# Redesigning a nanobody against a PAS fold-4 domain

A phenylalanine presents its aromatic ring from a strand of our target, a PAS fold-4 domain-containing protein from unclassified Betaproteobacteria. Around it lies the site addressed by a 123-residue nanobody. All structures and binding outcomes here are computed, not measured.

Target sequence: MPILIVDTEGTLIFYNDPAEVILDQRFEETGEMPADEWSGLFAVADEARNPIAQEDRPMMMALSERKPFSRTVWMRCSHREWRHVSITAFPLVGEGGQFLGAQMIFWEV

Starting nanobody: QVQLQESGGGLVQAGSSLRLACAATGSTFIFDIMGWYRQAPGKQRGMVAIIPSDGTAEYADSVKGRFTISRDNAKNTVYLQMNSLKPEDTATYYCHAHKVNIRRKVVRLDEYWGQGTQVTVSS

In silico complex, binder last:
Amino acid sequence: MPILIVDTEGTLIFYNDPAEVILDQRFEETGEMPADEWSGLFAVADEARNPIAQEDRPMMMALSERKPFSRTVWMRCSHREWRHVSITAFPLVGEGGQFLGAQMIFWEV
Amino acid sequence: QVQLQESGGGLVQAGSSLRLACAATGSTFIFDIMGWYRQAPGKQRGMVAIIPSDGTAEYADSVKGRFTISRDNAKNTVYLQMNSLKPEDTATYYCHAHKVNIRRKVVRLDEYWGQGTQVTVSS
Repeated sequence: MPILIVDTEGTLIFYNDPAEVILDQRFEETGEMPADEWSGLFAVADEARNPIAQEDRPMMMALSERKPFSRTVWMRCSHREWRHVSITAFPLVGEGGQFLGAQMIFWEV
Repeated sequence: QVQLQESGGGLVQAGSSLRLACAATGSTFIFDIMGWYRQAPGKQRGMVAIIPSDGTAEYADSVKGRFTISRDNAKNTVYLQMNSLKPEDTATYYCHAHKVNIRRKVVRLDEYWGQGTQVTVSS
């Protein structure tokens, strides 16, 4: 299952091996990335192929609203082909209710 | 040690229903996500349904309206109600769970898989 994890600032702090297949990048090579850097690697569009603004993408909405968001989108990394993916993003909350960031799962549909 | 144990698989006719259950033992925490995946022979393992701890379920398009995932956090158990089964639903169904831990700026993703339960749907 592909997984991305961001901190409270939106910095990408982890993604797993299955996510590397979809994103066509290895976490061991990229490491942590600020929100504007990693979000800039992707183009994201709705079902009608209209671009989705960065602040409206599921991960950013989960961070800003601290609620789960799910959406099916078209997604492309760099110069690769578009992939039709379903995304679910939701907040990471620690033991005392502390907001820690967000995680996102996605799969090609 | 955390172990996931599936139950409820079997051989049924098309149009029938089955209910899968997956119990997690050896854990005192609530998983961030529990879910069901399936793999038919010669195919890649694919997501069927997932449910985060807040109860918002997501489904593969091929099962929407027919399958319902639910979880009981007190029993550490996830269920898949499969209605209107079709021959193309034939697969090994795997329970999956994961937990994200962040300690001292280190992210640890702990993933767990069951051994799988066979679902066979005959025409």

Numbering is sequential along each chain, with no antibody scheme. At the start, binder Ile33 in CDR1 and Pro52 in CDR2 rest on that ring, target Phe90. In CDR3, Val100, Val107 and Leu109 cover nonpolar target residues, while His98 hydrogen-bonds to target Gln103. Each design modifies the current lead, initially this nanobody.

Design 1. Substituting aspartate 32 to valine appears to impair predicted binding. This CDR1 aspartate only grazes target Phe90 and Gln103, yet with valine the binder has no reliable modelled placement. Those light contacts do not explain the loss.

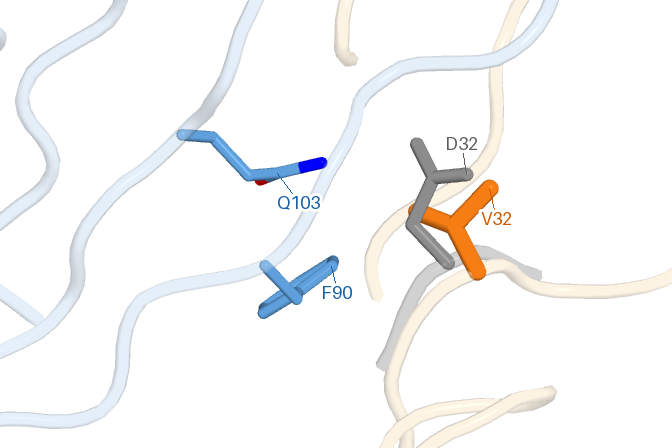
Aspartate 32 to valine, overlaid on the earlier pose, with the old side chain gray, the new one orange, and target Phe90 and Gln103 blue. These views use one predicted model apiece and draw its polar contacts as dashes; the description keeps to bonds found in a majority of the models.

Design 2. With aspartate 32 to valine and valine 100 to threonine, predicted binding is weaker than in the current lead. Threonine brings a hydroxyl to a position that lay against target Ile5 and Leu92. That may be unwelcome, but the pose is uncertain, and the first substitution already hurts alone.

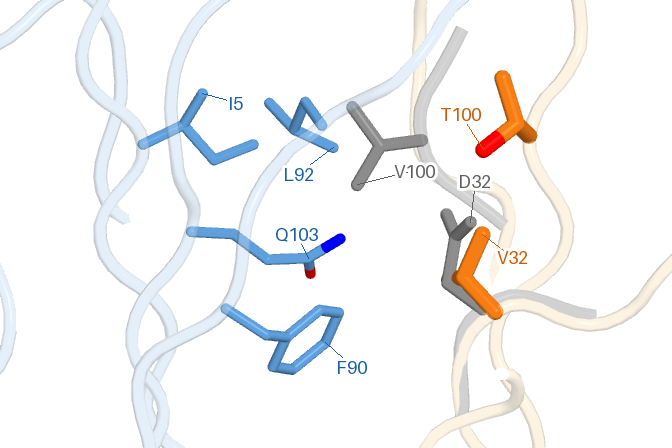
Valine 100 to threonine and aspartate 32 to valine, overlaid on the earlier pose beside target Ile5, Phe90, Leu92 and Gln103.

Design 3. After proline 52 to leucine, isoleucine 102 to leucine and arginine 104 to asparagine, predicted binding is greatly improved. Binder Leu52 keeps target Phe90 and adds Pro68. Binder Leu102 settles against target Ile13, Leu92 and Leu100, which isoleucine only brushed, while position 104 makes no lasting contact either way. Binder Asp32 also gains a hydrogen bond to target Gln103. Fuller nonpolar burial is a likely reason, though the credit cannot be divided. All three substitutions enter the current lead.

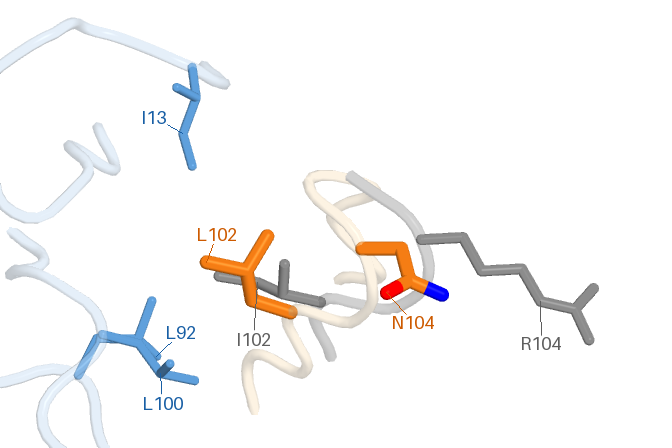
Isoleucine 102 to leucine and arginine 104 to asparagine, with target Ile13, Leu92 and Leu100.

Design 4. With leucine 52 to valine, asparagine 101 to glycine and glutamate 111 to aspartate in place, the nanobody is expected to bind far worse. No dependable pose emerges. Valine may fall short of target Pro68, and glycine may loosen CDR3, but both are guesses.

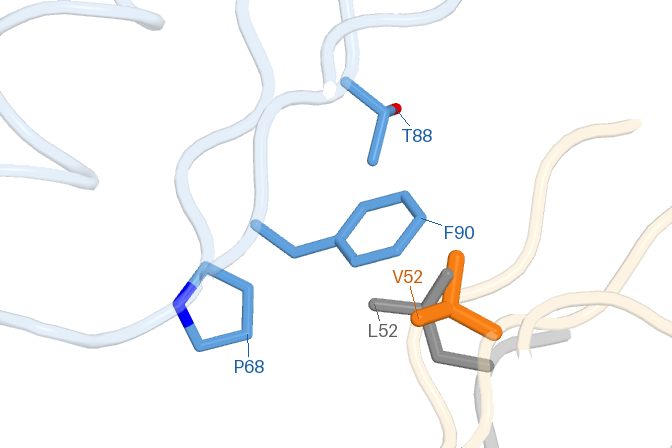
Leucine 52 to valine, with target Pro68, Thr88 and Phe90.

Design 5. Pairing histidine 96 to tryptophan with glutamate 111 to arginine seems to hurt predicted binding badly. Tryptophan retains histidine's contact with target Met1, and position 111 stays peripheral. Binder Asp32 and Val100 both lose their hold on target Gln103, suggesting that the added bulk or reversed charge disturbs the fit.

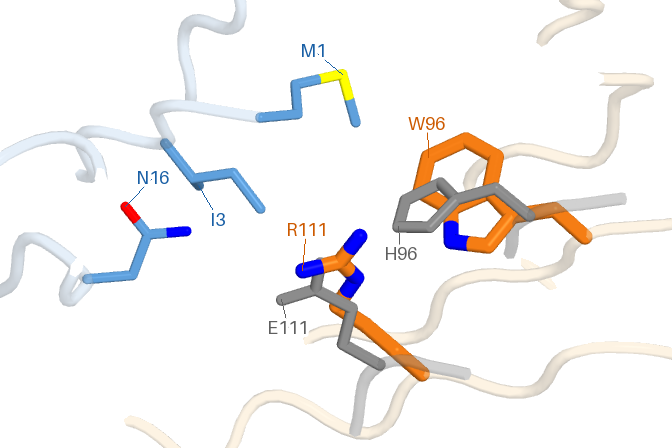
Histidine 96 to tryptophan and glutamate 111 to arginine, with target Met1, Ile3 and Asn16.

Design 6. Valine 107 to tryptophan appears to impair modelled binding severely. The large ring keeps target Ile13 but trades Phe14 for Leu92 and Leu100, while binder Leu102 loses its contact with that same Leu100. Tryptophan probably crowds a patch that is already filled.

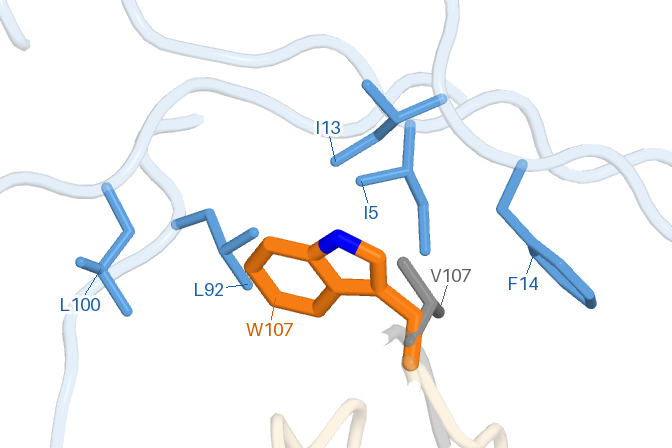
Valine 107 to tryptophan, with target Ile13, Phe14, Leu92 and Leu100.

Design 7. With aspartate 32 to glutamine, isoleucine 50 to glycine and leucine 52 to valine, predicted binding is much weaker than in the current lead. Glutamine loses the hydrogen bond to target Gln103, glycine gives up target Thr88 and Trp107, and valine misses target Pro68. Any of these losses could contribute.

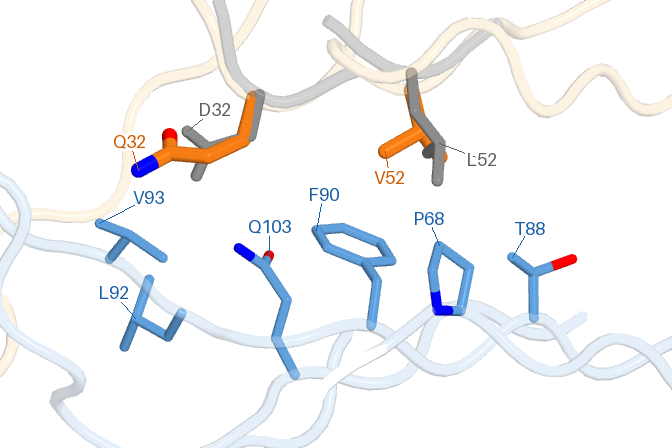
Aspartate 32 to glutamine and leucine 52 to valine, with target Pro68, Phe90 and Gln103.

Design 8. After isoleucine 50 to phenylalanine, predicted binding is about unchanged. This CDR2 position keeps target Thr88 and Trp107 and adds Ile105, while binder Glu58 stops packing against target Ser70. The effects may cancel, and the current lead keeps isoleucine.

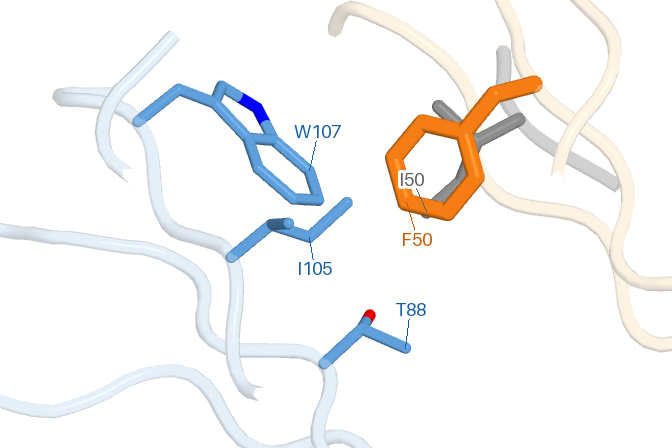
Isoleucine 50 to phenylalanine, with target Thr88, Ile105 and Trp107.

Design 9. With glutamate 58 to arginine and lysine 105 to arginine in place, the nanobody is predicted to bind better. Where glutamate hydrogen-bonded to target Ser70, binder Arg58 also bonds to target Ser86 and Thr88. In CDR3, lysine merely skimmed target Asp7, whereas arginine forms salt bridges with target Asp7 and Glu32. Arginine's broad, positive tip plausibly suits both hydroxyls and carboxylates. The pair is carried forward.

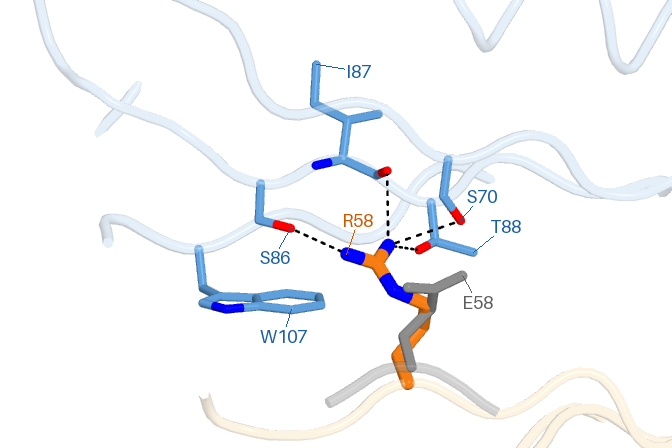
Glutamate 58 to arginine, with target Ser70, Ser86, Thr88 and Trp107.

Design 10. Combining valine 100 to tyrosine with leucine 102 to arginine seems to hurt predicted binding greatly. The old side chains cover the nonpolar patch around target Leu92, where a bulky ring or a charge could be hard to accommodate. The new complex is too uncertain to confirm this.

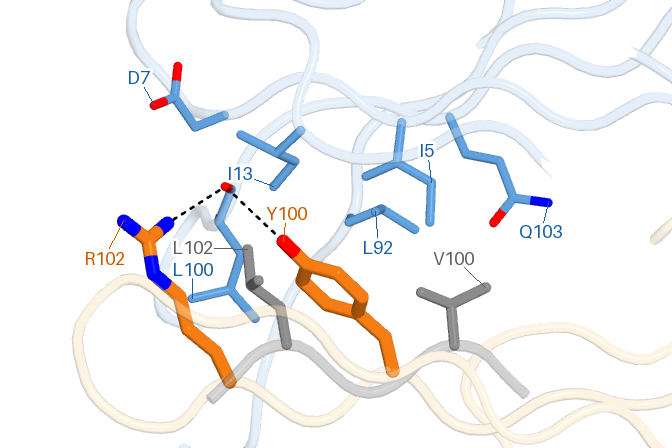
Valine 100 to tyrosine and leucine 102 to arginine, with target Ile5, Ile13, Leu92 and Leu100.

Design 11. Isoleucine 33 to valine appears to improve predicted binding. Both side chains sit against target Phe90 and Ile105, so the contacts do not explain the gain. Perhaps the smaller one fits more easily. Valine joins the current lead.

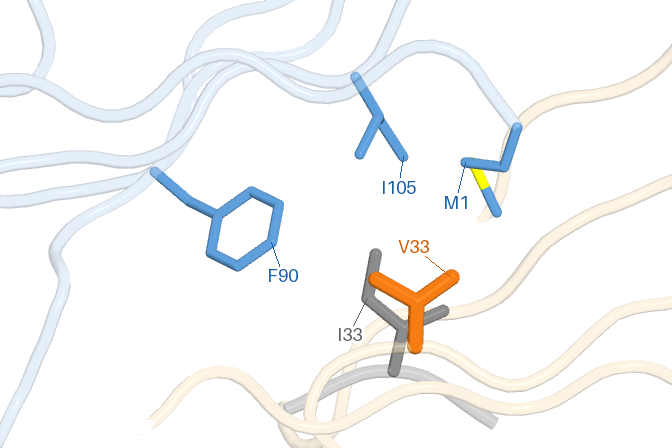
Isoleucine 33 to valine, with target Met1, Phe90 and Ile105.

Design 12. With leucine 52 to serine and histidine 98 to methionine, computed binding is far weaker than in the current lead. Serine keeps target Phe90 but loses Pro68. Methionine keeps target Ile3 and adds Met1, but forfeits histidine's hydrogen bond to target Gln103. Binder Val33 also leaves target Phe90, so the damage seems to spread.

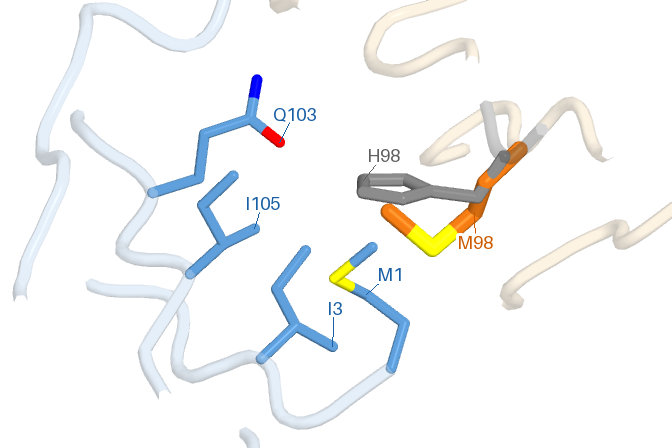
Histidine 98 to methionine, with target Met1, Ile3, Gln103 and Ile105.

Design 13. After isoleucine 50 to phenylalanine, now in the updated lead, predicted binding is about the same. The ring extends contact from target Ile105 to Thr88 and Trp107, but binder Arg58 loses its hydrogen bond to target Ser86. This looks like another even trade, and isoleucine stays.

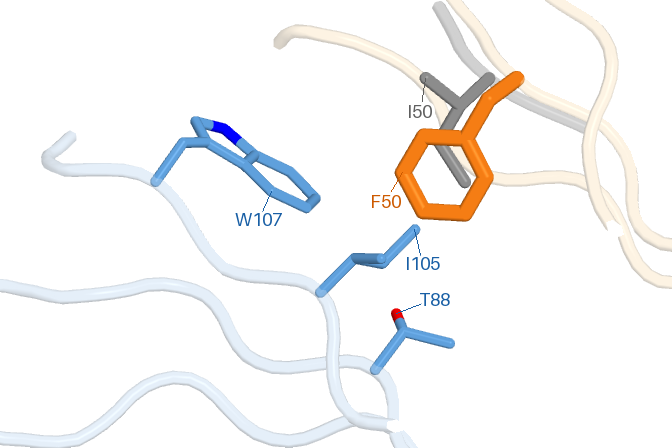
Isoleucine 50 to phenylalanine, beside target Thr88, Ile105 and Trp107.

Design 14. With threonine 56 to valine, arginine 58 to glutamate and arginine 105 to serine in place, the nanobody is expected to bind much worse. Valine sits more firmly on target Pro68, but glutamate drops the hydrogen bonds to target Ser86 and Thr88, and serine loses the salt bridges to target Asp7 and Glu32. The polar losses probably dominate.

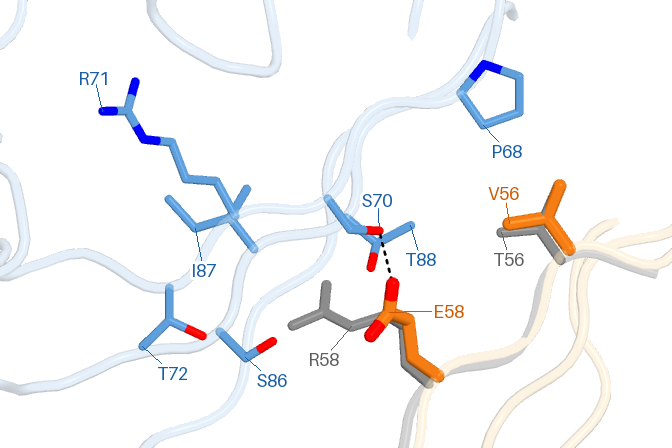
Arginine 58 to glutamate and threonine 56 to valine, with target Pro68, Ser70, Ser86 and Thr88.

Design 15. Together, leucine 52 to tryptophan, valine 100 to tyrosine and leucine 109 to valine seem to hurt predicted binding severely. The binder cannot be placed reliably. The rings may overcrowd target Phe90 and Leu92, while valine may not span target Ile3, Phe14 and Asn16 as leucine did.

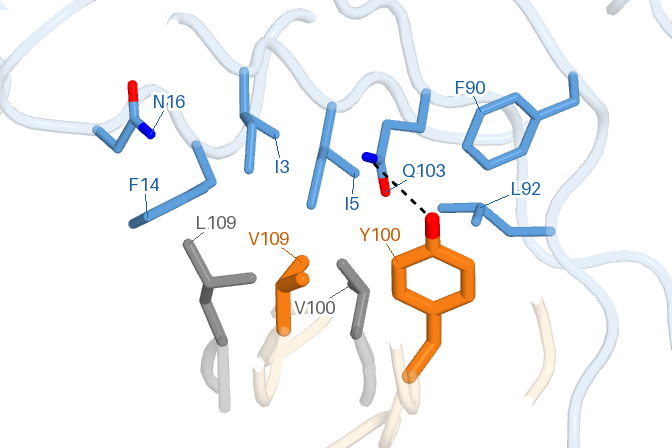
Valine 100 to tyrosine and leucine 109 to valine, with target Ile3, Ile5, Phe14, Asn16 and Leu92.

Design 16. Returning leucine 52 to proline, arginine 58 to glutamate and arginine 105 to lysine appears to impair predicted binding sharply. Proline misses target Pro68, glutamate hydrogen-bonds only to target Ser86, and lysine finds no stable partner. Positive charge alone seems insufficient to hold the salt bridges.

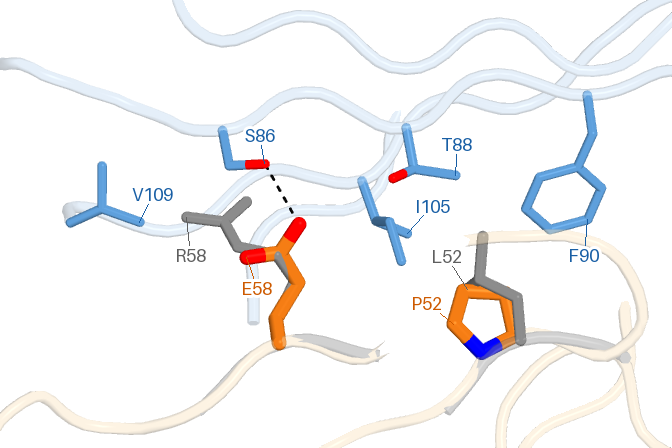
Arginine 58 to glutamate and leucine 52 to proline, with the old binder overlaid on the new pose near target Ser86, Thr88 and Phe90.

Design 17. With threonine 56 to aspartate, arginine 58 to leucine and histidine 98 to threonine, predicted binding is weaker than in the current lead. The pose moves, and leucine exchanges arginine's hydrogen bonds for packing against target Pro68, Phe69 and Ser70. Aspartate makes only glancing contacts. Binder Thr98 keeps a hydrogen bond to target Gln103, but binder Asp32 loses its own. The new packing apparently cannot cover the losses.

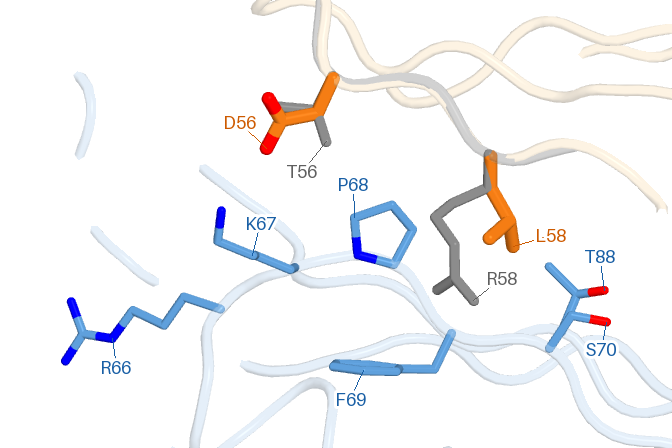
Arginine 58 to leucine and threonine 56 to aspartate, with the old binder overlaid on the new pose near target Pro68, Phe69 and Ser70.

The best overall is design 11, predicted to bind far better than the start. It carries isoleucine 33 to valine, proline 52 to leucine, glutamate 58 to arginine, isoleucine 102 to leucine, arginine 104 to asparagine and lysine 105 to arginine.

Final nanobody: QVQLQESGGGLVQAGSSLRLACAATGSTFIFDVMGWYRQAPGKQRGMVAIILSDGTARYADSVKGRFTISRDNAKNTVYLQMNSLKPEDTATYYCHAHKVNLRNRVVRLDEYWGQGTQVTVSS

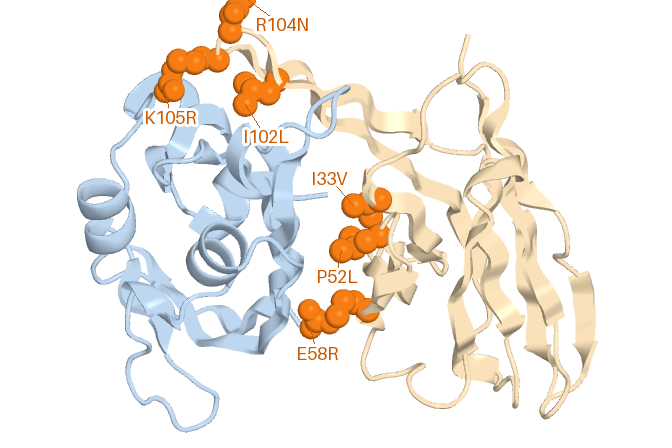
The final complex, with the target pale blue, the binder pale orange, and side chains that differ from the start as orange spheres.

What does this target want? The predictions favor moderately sized aliphatic side chains over its strands: binder Val33 and Leu52 around target Phe90, with the leucine reaching Pro68, and binder Val100, Leu102, Val107 and Leu109 across the surface formed by target Ile3, Ile5, Ile13, Phe14 and Leu92. Binder position 50 accepts either isoleucine or phenylalanine.

They also favor well-matched polar partners: binder Asp32 and His98 for target Gln103, binder Arg58 for target Ser70, Ser86 and Thr88, and binder Arg105 for target Asp7 and Glu32. The unchanged binder Arg103 adds a salt bridge to target Glu95.

The clearest things to avoid in the binder are valine at 32 and tryptophan at 107, each tested alone. Shortening Leu52, replacing Arg58 or Arg105, putting tyrosine at 100 or placing a charge at 102 also accompanies weaker predicted binding, though these were tested only in combination.